Mutating a nanobody against a pectinesterase inhibitor domain-containing protein

The target was a pectinesterase inhibitor domain-containing protein from the 50 kb inversion clade.

Target sequence: MEHSTKLFWALVLCVAVMAHQTTALEILKGTNPLIGEVTLRGKSLIDKVCTLSPSRDICVQVLSSDPVKSPNANLKDLAIISLRFAATNASDILTDAKILIDDDNLDPDVQQGLADCKENILDAESQLEDTIAALMVDSEVDAQLWLKAALAAIDTCDASIPGDDDVLSVKSAIFRKLCNIATAVNKLLVNPTKL

Starting nanobody, numbered sequentially: EVQLVESGGGLVQAGGSLRLFCAASGFTFHAYDMAWLRQAPGKRREWVAYISSGFNALYADSVRDRFTISRDNAKNTVSLQMNSLKPEDTAIYFCAADFRFFFFSTRSAQEPTHWGQGTQVTVSS

In silico complex, binder last:
Amino acid sequence: MEHSTKLFWALVLCVAVMAHQTTALEILKGTNPLIGEVTLRGKSLIDKVCTLSPSRDICVQVLSSDPVKSPNANLKDLAIISLRFAATNASDILTDAKILIDDDNLDPDVQQGLADCKENILDAESQLEDTIAALMVDSEVDAQLWLKAALAAIDTCDASIPGDDDVLSVKSAIFRKLCNIATAVNKLLVNPTKL
Amino acid sequence: EVQLVESGGGLVQAGGSLRLFCAASGFTFHAYDMAWLRQAPGKRREWVAYISSGFNALYADSVRDRFTISRDNAKNTVSLQMNSLKPEDTAIYFCAADFRFFFFSTRSAQEPTHWGQGTQVTVSS
């Protein structure tokens, strides 16, 4: 009975010490930036980032799309998630462009426009891959530059094909939203105090 | 057969310059991301420079503004211009192919698939 009483008080003390240490750590992080910044991660970070980003509903869906990484993602993880989502979208546009080029009944000017668009989609996909590589080595300036290059390539693709209501125009508009979300996240990487 | 052959190494005084070349054969060169890595005595191999198939370049902090990577898809070559050389740049320099996304990730998702034999660079004080 005395041993059970000592064990009970030892367990109570352990719980109290762990609760006290957790609270102290949270206070220290909030008052001393050298110890660590406020560490938003996962859902809380996604919600905060997406209030600062265009197209909030799409932003939340995209940044929550990785079942392994999104639940505990930091800001760099979110940037890479958004870029990979955009790269998949560019690959889907490329697939559609390849299918449309194979139509034997195309006007030669339309076929040339689709060929130009295909090359620009390939460039956009490559620029997004390089953007991810830049982030992996902490080159945020290059990442911003090459993300802009991907947007410019999709704009050139869209301009090479007449009409604003075709399947490629709809998909390229979605792609621009995805790249703008990635741009907003990358800007927060450069200046995280704006969270 | 895939081959990467480095050349241009040698002995140079501190502050000097060297230009390394990598001749590639046996694969579709223009489709591959290329890199230079180096290994100093007693150290792990480290990444130095990267150039994508789209001519985007990245550099390690230790060589930024001193080294320039370039590629010539018509000649299947990658070069590394090394200026303002320091004794710390002394290493065997390797050309590598197939660097996409994660060539030095802590997750180690991908290693380069092709390596050259290397070329020795020695920078004297």
């Amino acid at each position: 009975m005395e041993h059970s009483t000592k064990l009970f008080w030892a367990l109570v003390l352990c719980v109290a010490v762990m609760a006290h240490q957790t609270t102290a750590l949270e206070i220290l992080k909030g008052t001393n930036p050298l110890i660590g910044e406020v560490t938003l991660r996962g859902k809380s970070l996604i919600d905060k980032v997406c209030t600062l980003s265009p197209s909030r509903d799409i932003c939340v869906q995209v940044l929550s799309s990785d079942p392994v990484k999104s639940p505990n993602a930091n800001l760099k993880d979110l940037a890479i998630i958004s870029l990979r989502f955009a790269a998949t979208n560019a690959s889907d546009i490329l697939t559609d462009a390849k299918i449309l080029i194979d139509d034997d009944n195309l006007d030669p000017d339309v076929q040339q426009g689709l060929a130009d668009c295909k090359e620009n989609i390939l460039d956009a996909e490559s620029q997004l891959e390089d953007t991810i590589a830049a982030l992996m080595v902490d080159s945020e300036v290059d990442a911003q530059l090459w993300l802009k290059a991907a947007l410019a390539a999709i704009d050139t693709c869209d301009a090479s094909i007449p009409g604003d209501d075709d399947v490629l125009s709809v998909k390229s508009a979605i792609f621009r939203k995805l790249c703008n979300i990635a741009t907003a996240v990358n800007k927060l990487l450069v200046n995280p105090t704006k969270l | 057969e895939v081959q990467l052959v480095e050349s241009g190494g040698g002995l140079v005084q501190a502050g000097g310059s060297l230009r390394l070349f990598c001749a590639a054969s046996g694969f579709t060169f223009h489709a591959y991301d290329m890199a230079w890595l180096r290994q100093a005595p007693g150290k792990r191999r480290e990444w130095v420079a990267y150039i994508s198939s789209g001519f985007n370049a990245l550099y390690a902090d230790s060589v930024r503004d001193r080294f320039t990577i370039s590629r010539d898809n018509a000649k299947n070559t990658v070069s590394l211009q090394m200026n303002s050389l320091k004794p710390e740049d002394t290493a065997i320099y390797f050309c590598a192919a197939d660097f996409r996304f994660f060539f030095f990730s802590t997750r180690s998702a991908q290693e380069p698939t092709h390596w050259g034999q290397g070329t020795q660079v020695t920078v004297s004080s």

All structures and binding outcomes were estimated by computation, and none was measured.

1. Swapped into the starting nanobody, p.Ser52Gly/p.Arg107Lys impaired predicted binding. Ser52 in CDR2 had hydrogen-bonded to target Asp130, whereas Arg107 in CDR3 had made no steady contact. The mutant could not be placed reliably on the target. Loss of the serine hydroxyl was the likelier cause, although the mutations were not tested separately.

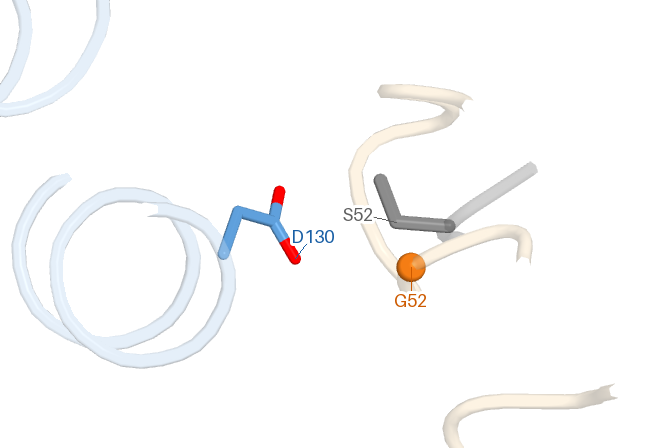
Binder p.Ser52Gly beside target Asp130, with the old side chain gray, the new residue orange and the target blue. In every panel, a dashed line is a polar contact in that particular model; the text goes by what most predictions agree on, which may be fewer bonds.

2. The predicted outcome of p.Asn56Ile/p.Phe101Leu for target engagement was a large loss. Asn56 in CDR2 had hydrogen-bonded to target Gln127, Asp130 and Trp146, also packing against the latter two, while Phe101 in CDR3 had only grazed target Ala133 and Met136. No dependable binding mode emerged. Suspicion fell on position 56, because isoleucine cannot form side-chain hydrogen bonds.

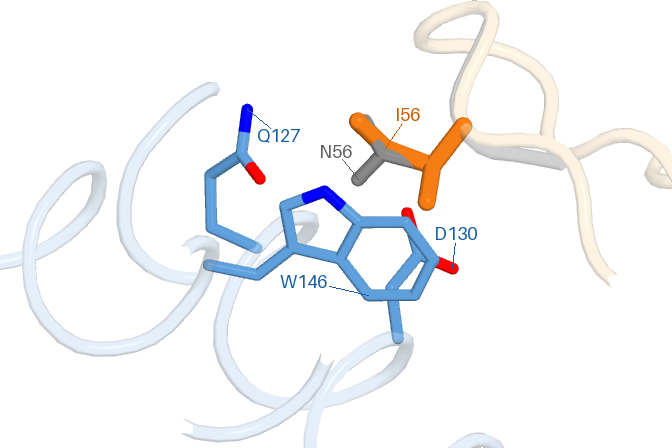
Binder p.Asn56Ile overlaid on the earlier pose, with target Gln127, Asp130 and Trp146.

3. For p.Leu58Glu, predicted affinity went sharply down. Leu58 in CDR2 had nestled against target Ala133, Ala134, Val137, Asp142 and Trp146, and the mutant's placement was uncertain. Glutamate probably suited this patch poorly, since it would bury a charge among mostly nonpolar residues and beside another acid.

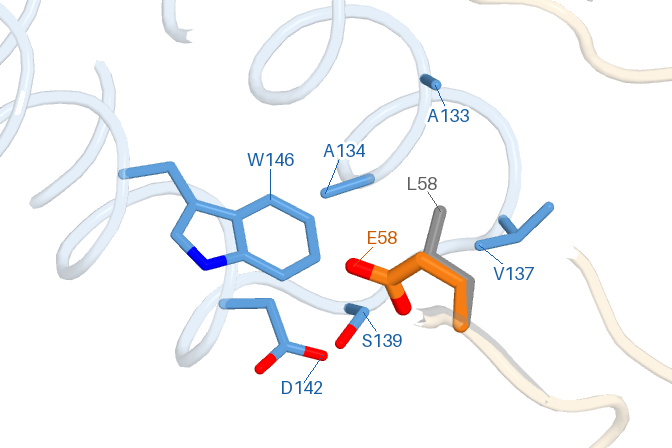
Binder p.Leu58Glu overlaid on the earlier pose, with target Ala133, Ala134, Val137, Asp142 and Trp146.

4. Introduced into the current lead, still the starting nanobody, p.Asn56Tyr greatly weakened modelled binding. The hydrogen bonds to target Gln127, Asp130 and Trp146 gave way to a poorly defined complex. Tyrosine can hydrogen-bond, but its ring presumably held the hydroxyl too far out to replace the compact amide.

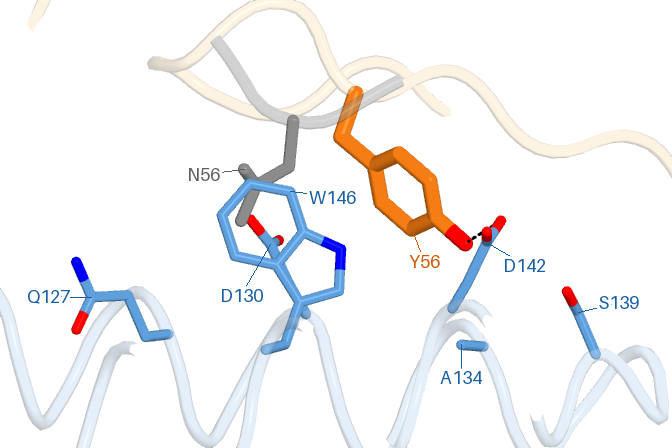
Binder p.Asn56Tyr, with target residues including Gln127, Asp130 and Trp146.

5. The computed result of p.Asn56Ile alone was a large loss of binding. No convincing arrangement replaced the asparagine's network around target Asp130. This mutation was therefore damaging enough to account for the second mutant without any help from p.Phe101Leu.

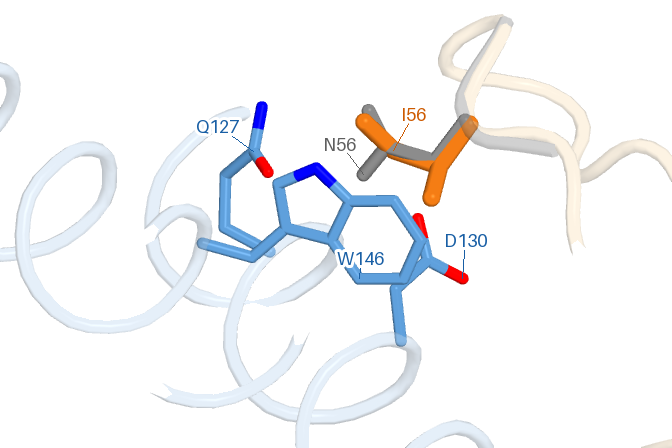
Binder p.Asn56Ile superimposed on the earlier pose, beside target Gln127, Asp130 and Trp146.

6. With p.Gly54Ser/p.Leu58Val, expected affinity fell steeply. Gly54 in CDR2 had lacked a steady target partner, while binder Leu58 had covered the patch around target Val137. The mutant found no reliable orientation. Valine, though hydrophobic, may have been too short, or replacing glycine may have strained the loop.

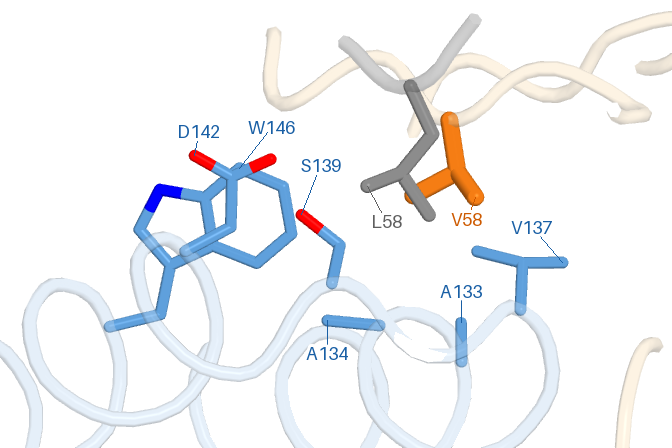
Binder p.Leu58Val, with target Ala133, Ala134, Val137, Asp142 and Trp146.

7. Placed in the current lead, p.Asn56Thr severely impaired predicted binding. The complex could no longer be modelled with confidence. Threonine is small and polar, but its lone hydroxyl apparently could not bridge target Gln127, Asp130 and Trp146 as the amide had, with its separate donor and acceptor groups.

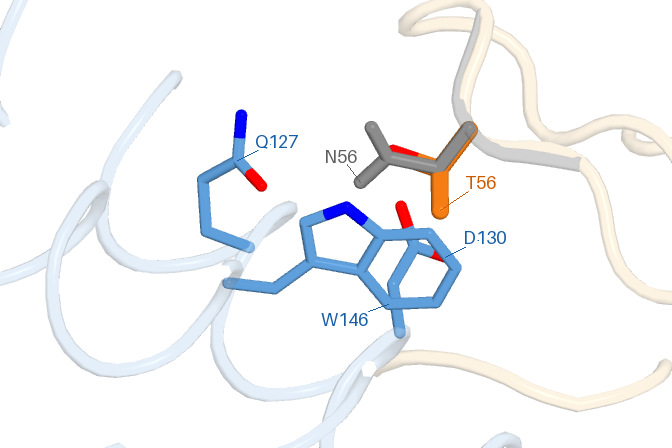
Binder p.Asn56Thr overlaid on the earlier pose, with target Gln127, Asp130 and Trp146.

8. The modelled outcome of p.Asp33Ser/p.Phe104Glu for target engagement was an improvement. Asp33 in CDR1 had held a negative charge close to target Asp130, whereas the neutral serine made no steady contact. In CDR3, Phe104 had lacked a steady partner, and Glu104 brushed target Met136. Relief of charge repulsion was a plausible explanation, although neither mutation was isolated. Both were carried forward.

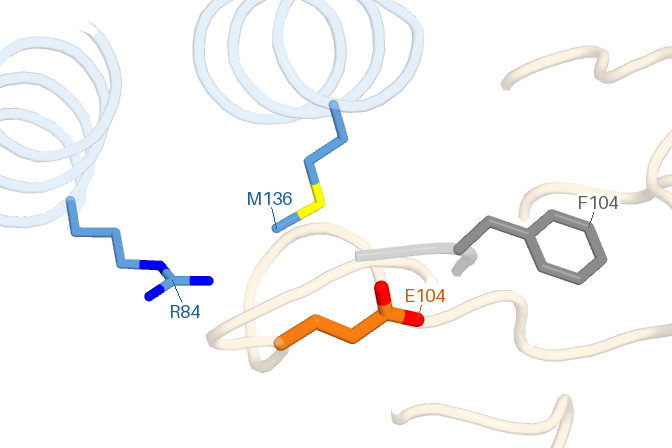
Binder p.Phe104Glu, with target Arg84 and Met136 and the old binder overlaid on the new pose.

9. For p.Ser52Tyr/p.Leu58Tyr, predicted affinity dropped far below that of the current lead. The serine had bonded to target Asp130, and the leucine had rested on the neighboring nonpolar patch. With both replaced, the nanobody had no trustworthy placement. Either bulky ring could have crowded this closely fitted part of CDR2.

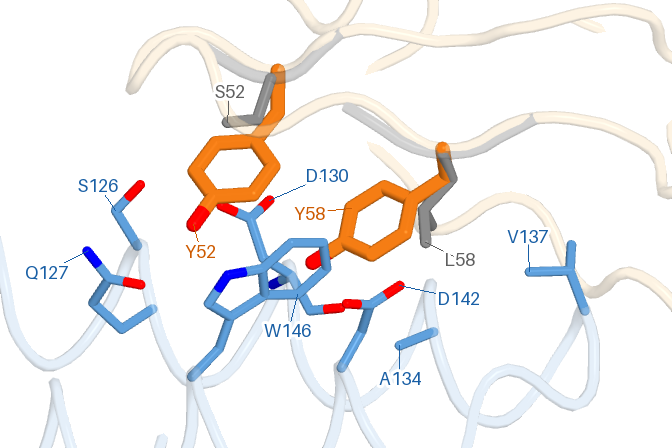
Binder p.Ser52Tyr/p.Leu58Tyr overlaid on the earlier pose, with target residues including Asp130, Val137 and Trp146.

10. Swapped into the current lead, p.Ala57Arg boosted predicted binding. Ala57 in CDR2 had skimmed target Trp146, and arginine made light contact with both Trp146 and Asp142. Elsewhere, binder Phe102 lost its packing against target Arg84. Attraction to the acidic Asp142 may have helped, but such faint contacts did not fully explain the gain. The mutation was kept.

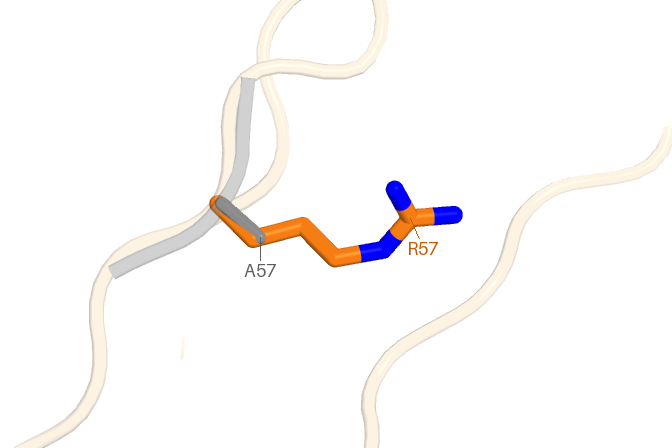
Binder p.Ala57Arg, with no target residue near enough to be drawn.

11. The expected effect of p.Asn56Trp/p.Phe102Val on binding was a large loss. Binder Phe102 had been only lightly touching target Met136, whereas binder Asn56 had retained its hydrogen-bond network. The mutant's docking was uncertain. In keeping with the other substitutions at position 56, tryptophan probably could not reproduce the amide's geometry, though valine may have contributed.

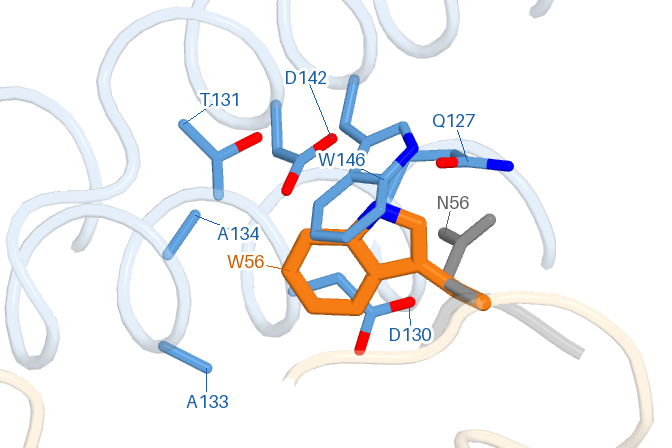
Binder p.Asn56Trp overlaid on the earlier pose, with target residues including Gln127, Asp130 and Trp146.

12. With p.Asn56Ile/p.Arg57Thr, computed affinity went far down. The mutant gave up both the amide that bonded around target Asp130 and the arginine that grazed target Asp142 and Trp146, and no credible complex formed. Isoleucine had already been costly alone, so the threonine's share remained unknown.

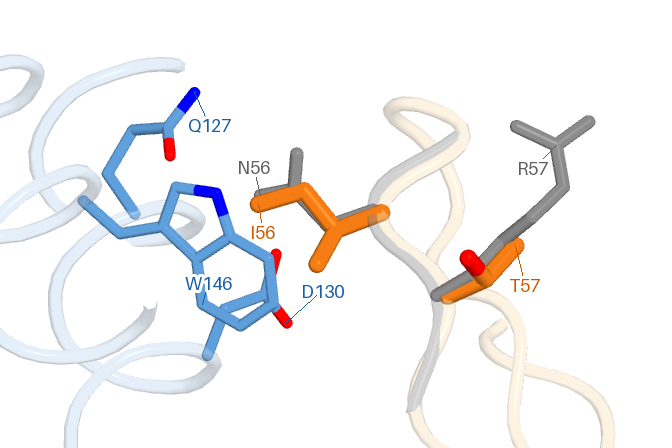
Binder p.Asn56Ile/p.Arg57Thr overlaid on the earlier pose, with target Gln127, Asp130 and Trp146.

13. Introduced into the current lead, p.Ser53Asn/p.Glu104Asp left predicted binding about the same. In CDR2, Asn53 turned a glancing contact with target Ser126 into a hydrogen bond. Binder Asp104 brushed target Arg84, as Glu104 had in the current lead, while binder Phe103 lost its packing against target Ile80. The gain and loss may have cancelled, and neither mutation was kept.

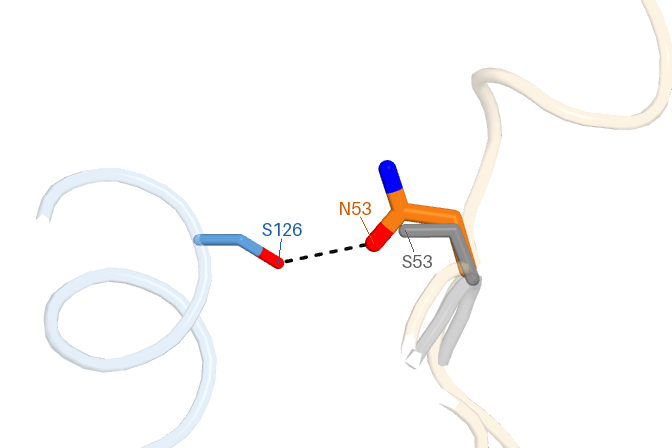
Binder p.Ser53Asn beside target Ser126.

14. The predicted outcome of p.Asn56Ile/p.Phe101Leu in the current lead was a large loss of binding. By this stage, binder Phe101 had settled against target Ala133, Met136 and Val137, so the pair put hydrophobic packing at risk along with the hydrogen bonds of binder Asn56. Placement was again unreliable, and the mutations retained since the second mutant had not made this pair tolerable.

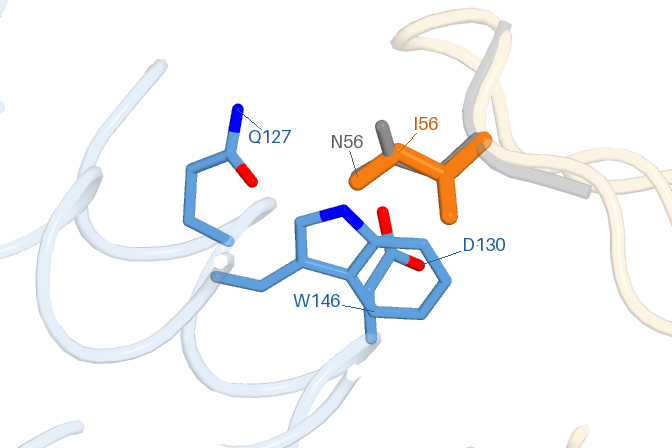
Binder p.Asn56Ile laid over the earlier pose, with target Gln127, Asp130 and Trp146.

15. For p.Phe29Gly/p.Ser105Asp, predicted affinity went up. Neither position 29 in CDR1 nor position 105 in CDR3 touched the target steadily before or after, so contacts did not explain the result. Altered loop shape or longer-range electrostatics may have been involved. Both mutations were carried forward.

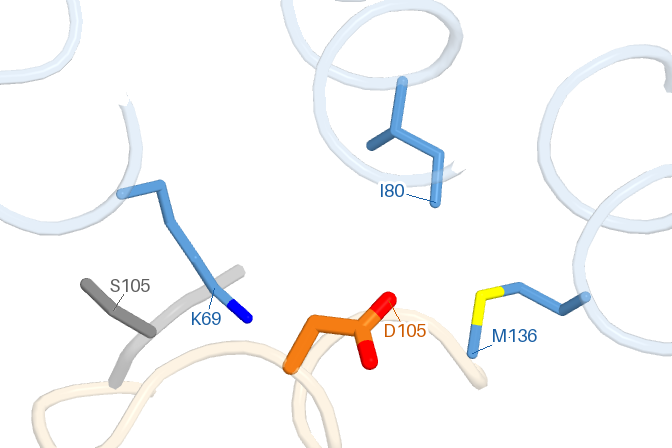
Binder p.Ser105Asp, with target Lys69, Ile80 and Met136 and the old binder overlaid on the new pose.

The best design overall carried p.Phe29Gly/p.Asp33Ser/p.Ala57Arg/p.Phe104Glu/p.Ser105Asp. It ranked far above the starting nanobody in predicted binding, and its interface was modelled with moderate confidence.

Final nanobody: EVQLVESGGGLVQAGGSLRLFCAASGFTGHAYSMAWLRQAPGKRREWVAYISSGFNRLYADSVRDRFTISRDNAKNTVSLQMNSLKPEDTAIYFCAADFRFFFEDTRSAQEPTHWGQGTQVTVSS

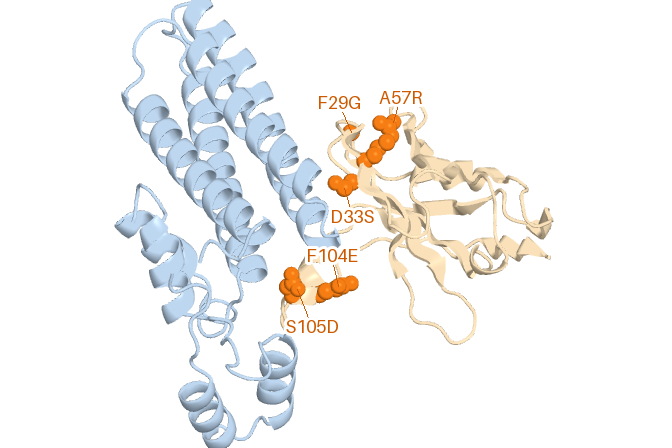
The whole final complex, with the target pale blue, the binder pale orange and side chains differing from the start as orange spheres.

Against this target, the predictions favored an interface centered on CDR2. Binder Tyr50, Ser52 and Asn56 supplied neutral hydrogen-bonding groups to target Asp130, with Asn56 also reaching target Gln127 and Trp146. Hydrophobic side chains covered the adjoining helical surface: binder Leu58 on the patch around target Ala134 and Val137, framework Trp47 on target Val137, and binder Phe101 on target Ala133 and Met136.

Around that core, the predictions favored arginine at binder position 57. They also favored a neutral Ser33 together with Glu104, and Gly29 together with Asp105, each supported only as a pair. They disfavored every tested replacement of binder Asn56, whether polar, aliphatic or aromatic, and an acid at position 58. Other mutations at binder positions 52 and 58 also fared poorly, though only in combinations, suggesting that the small hydroxyl and the leucine were best left in place.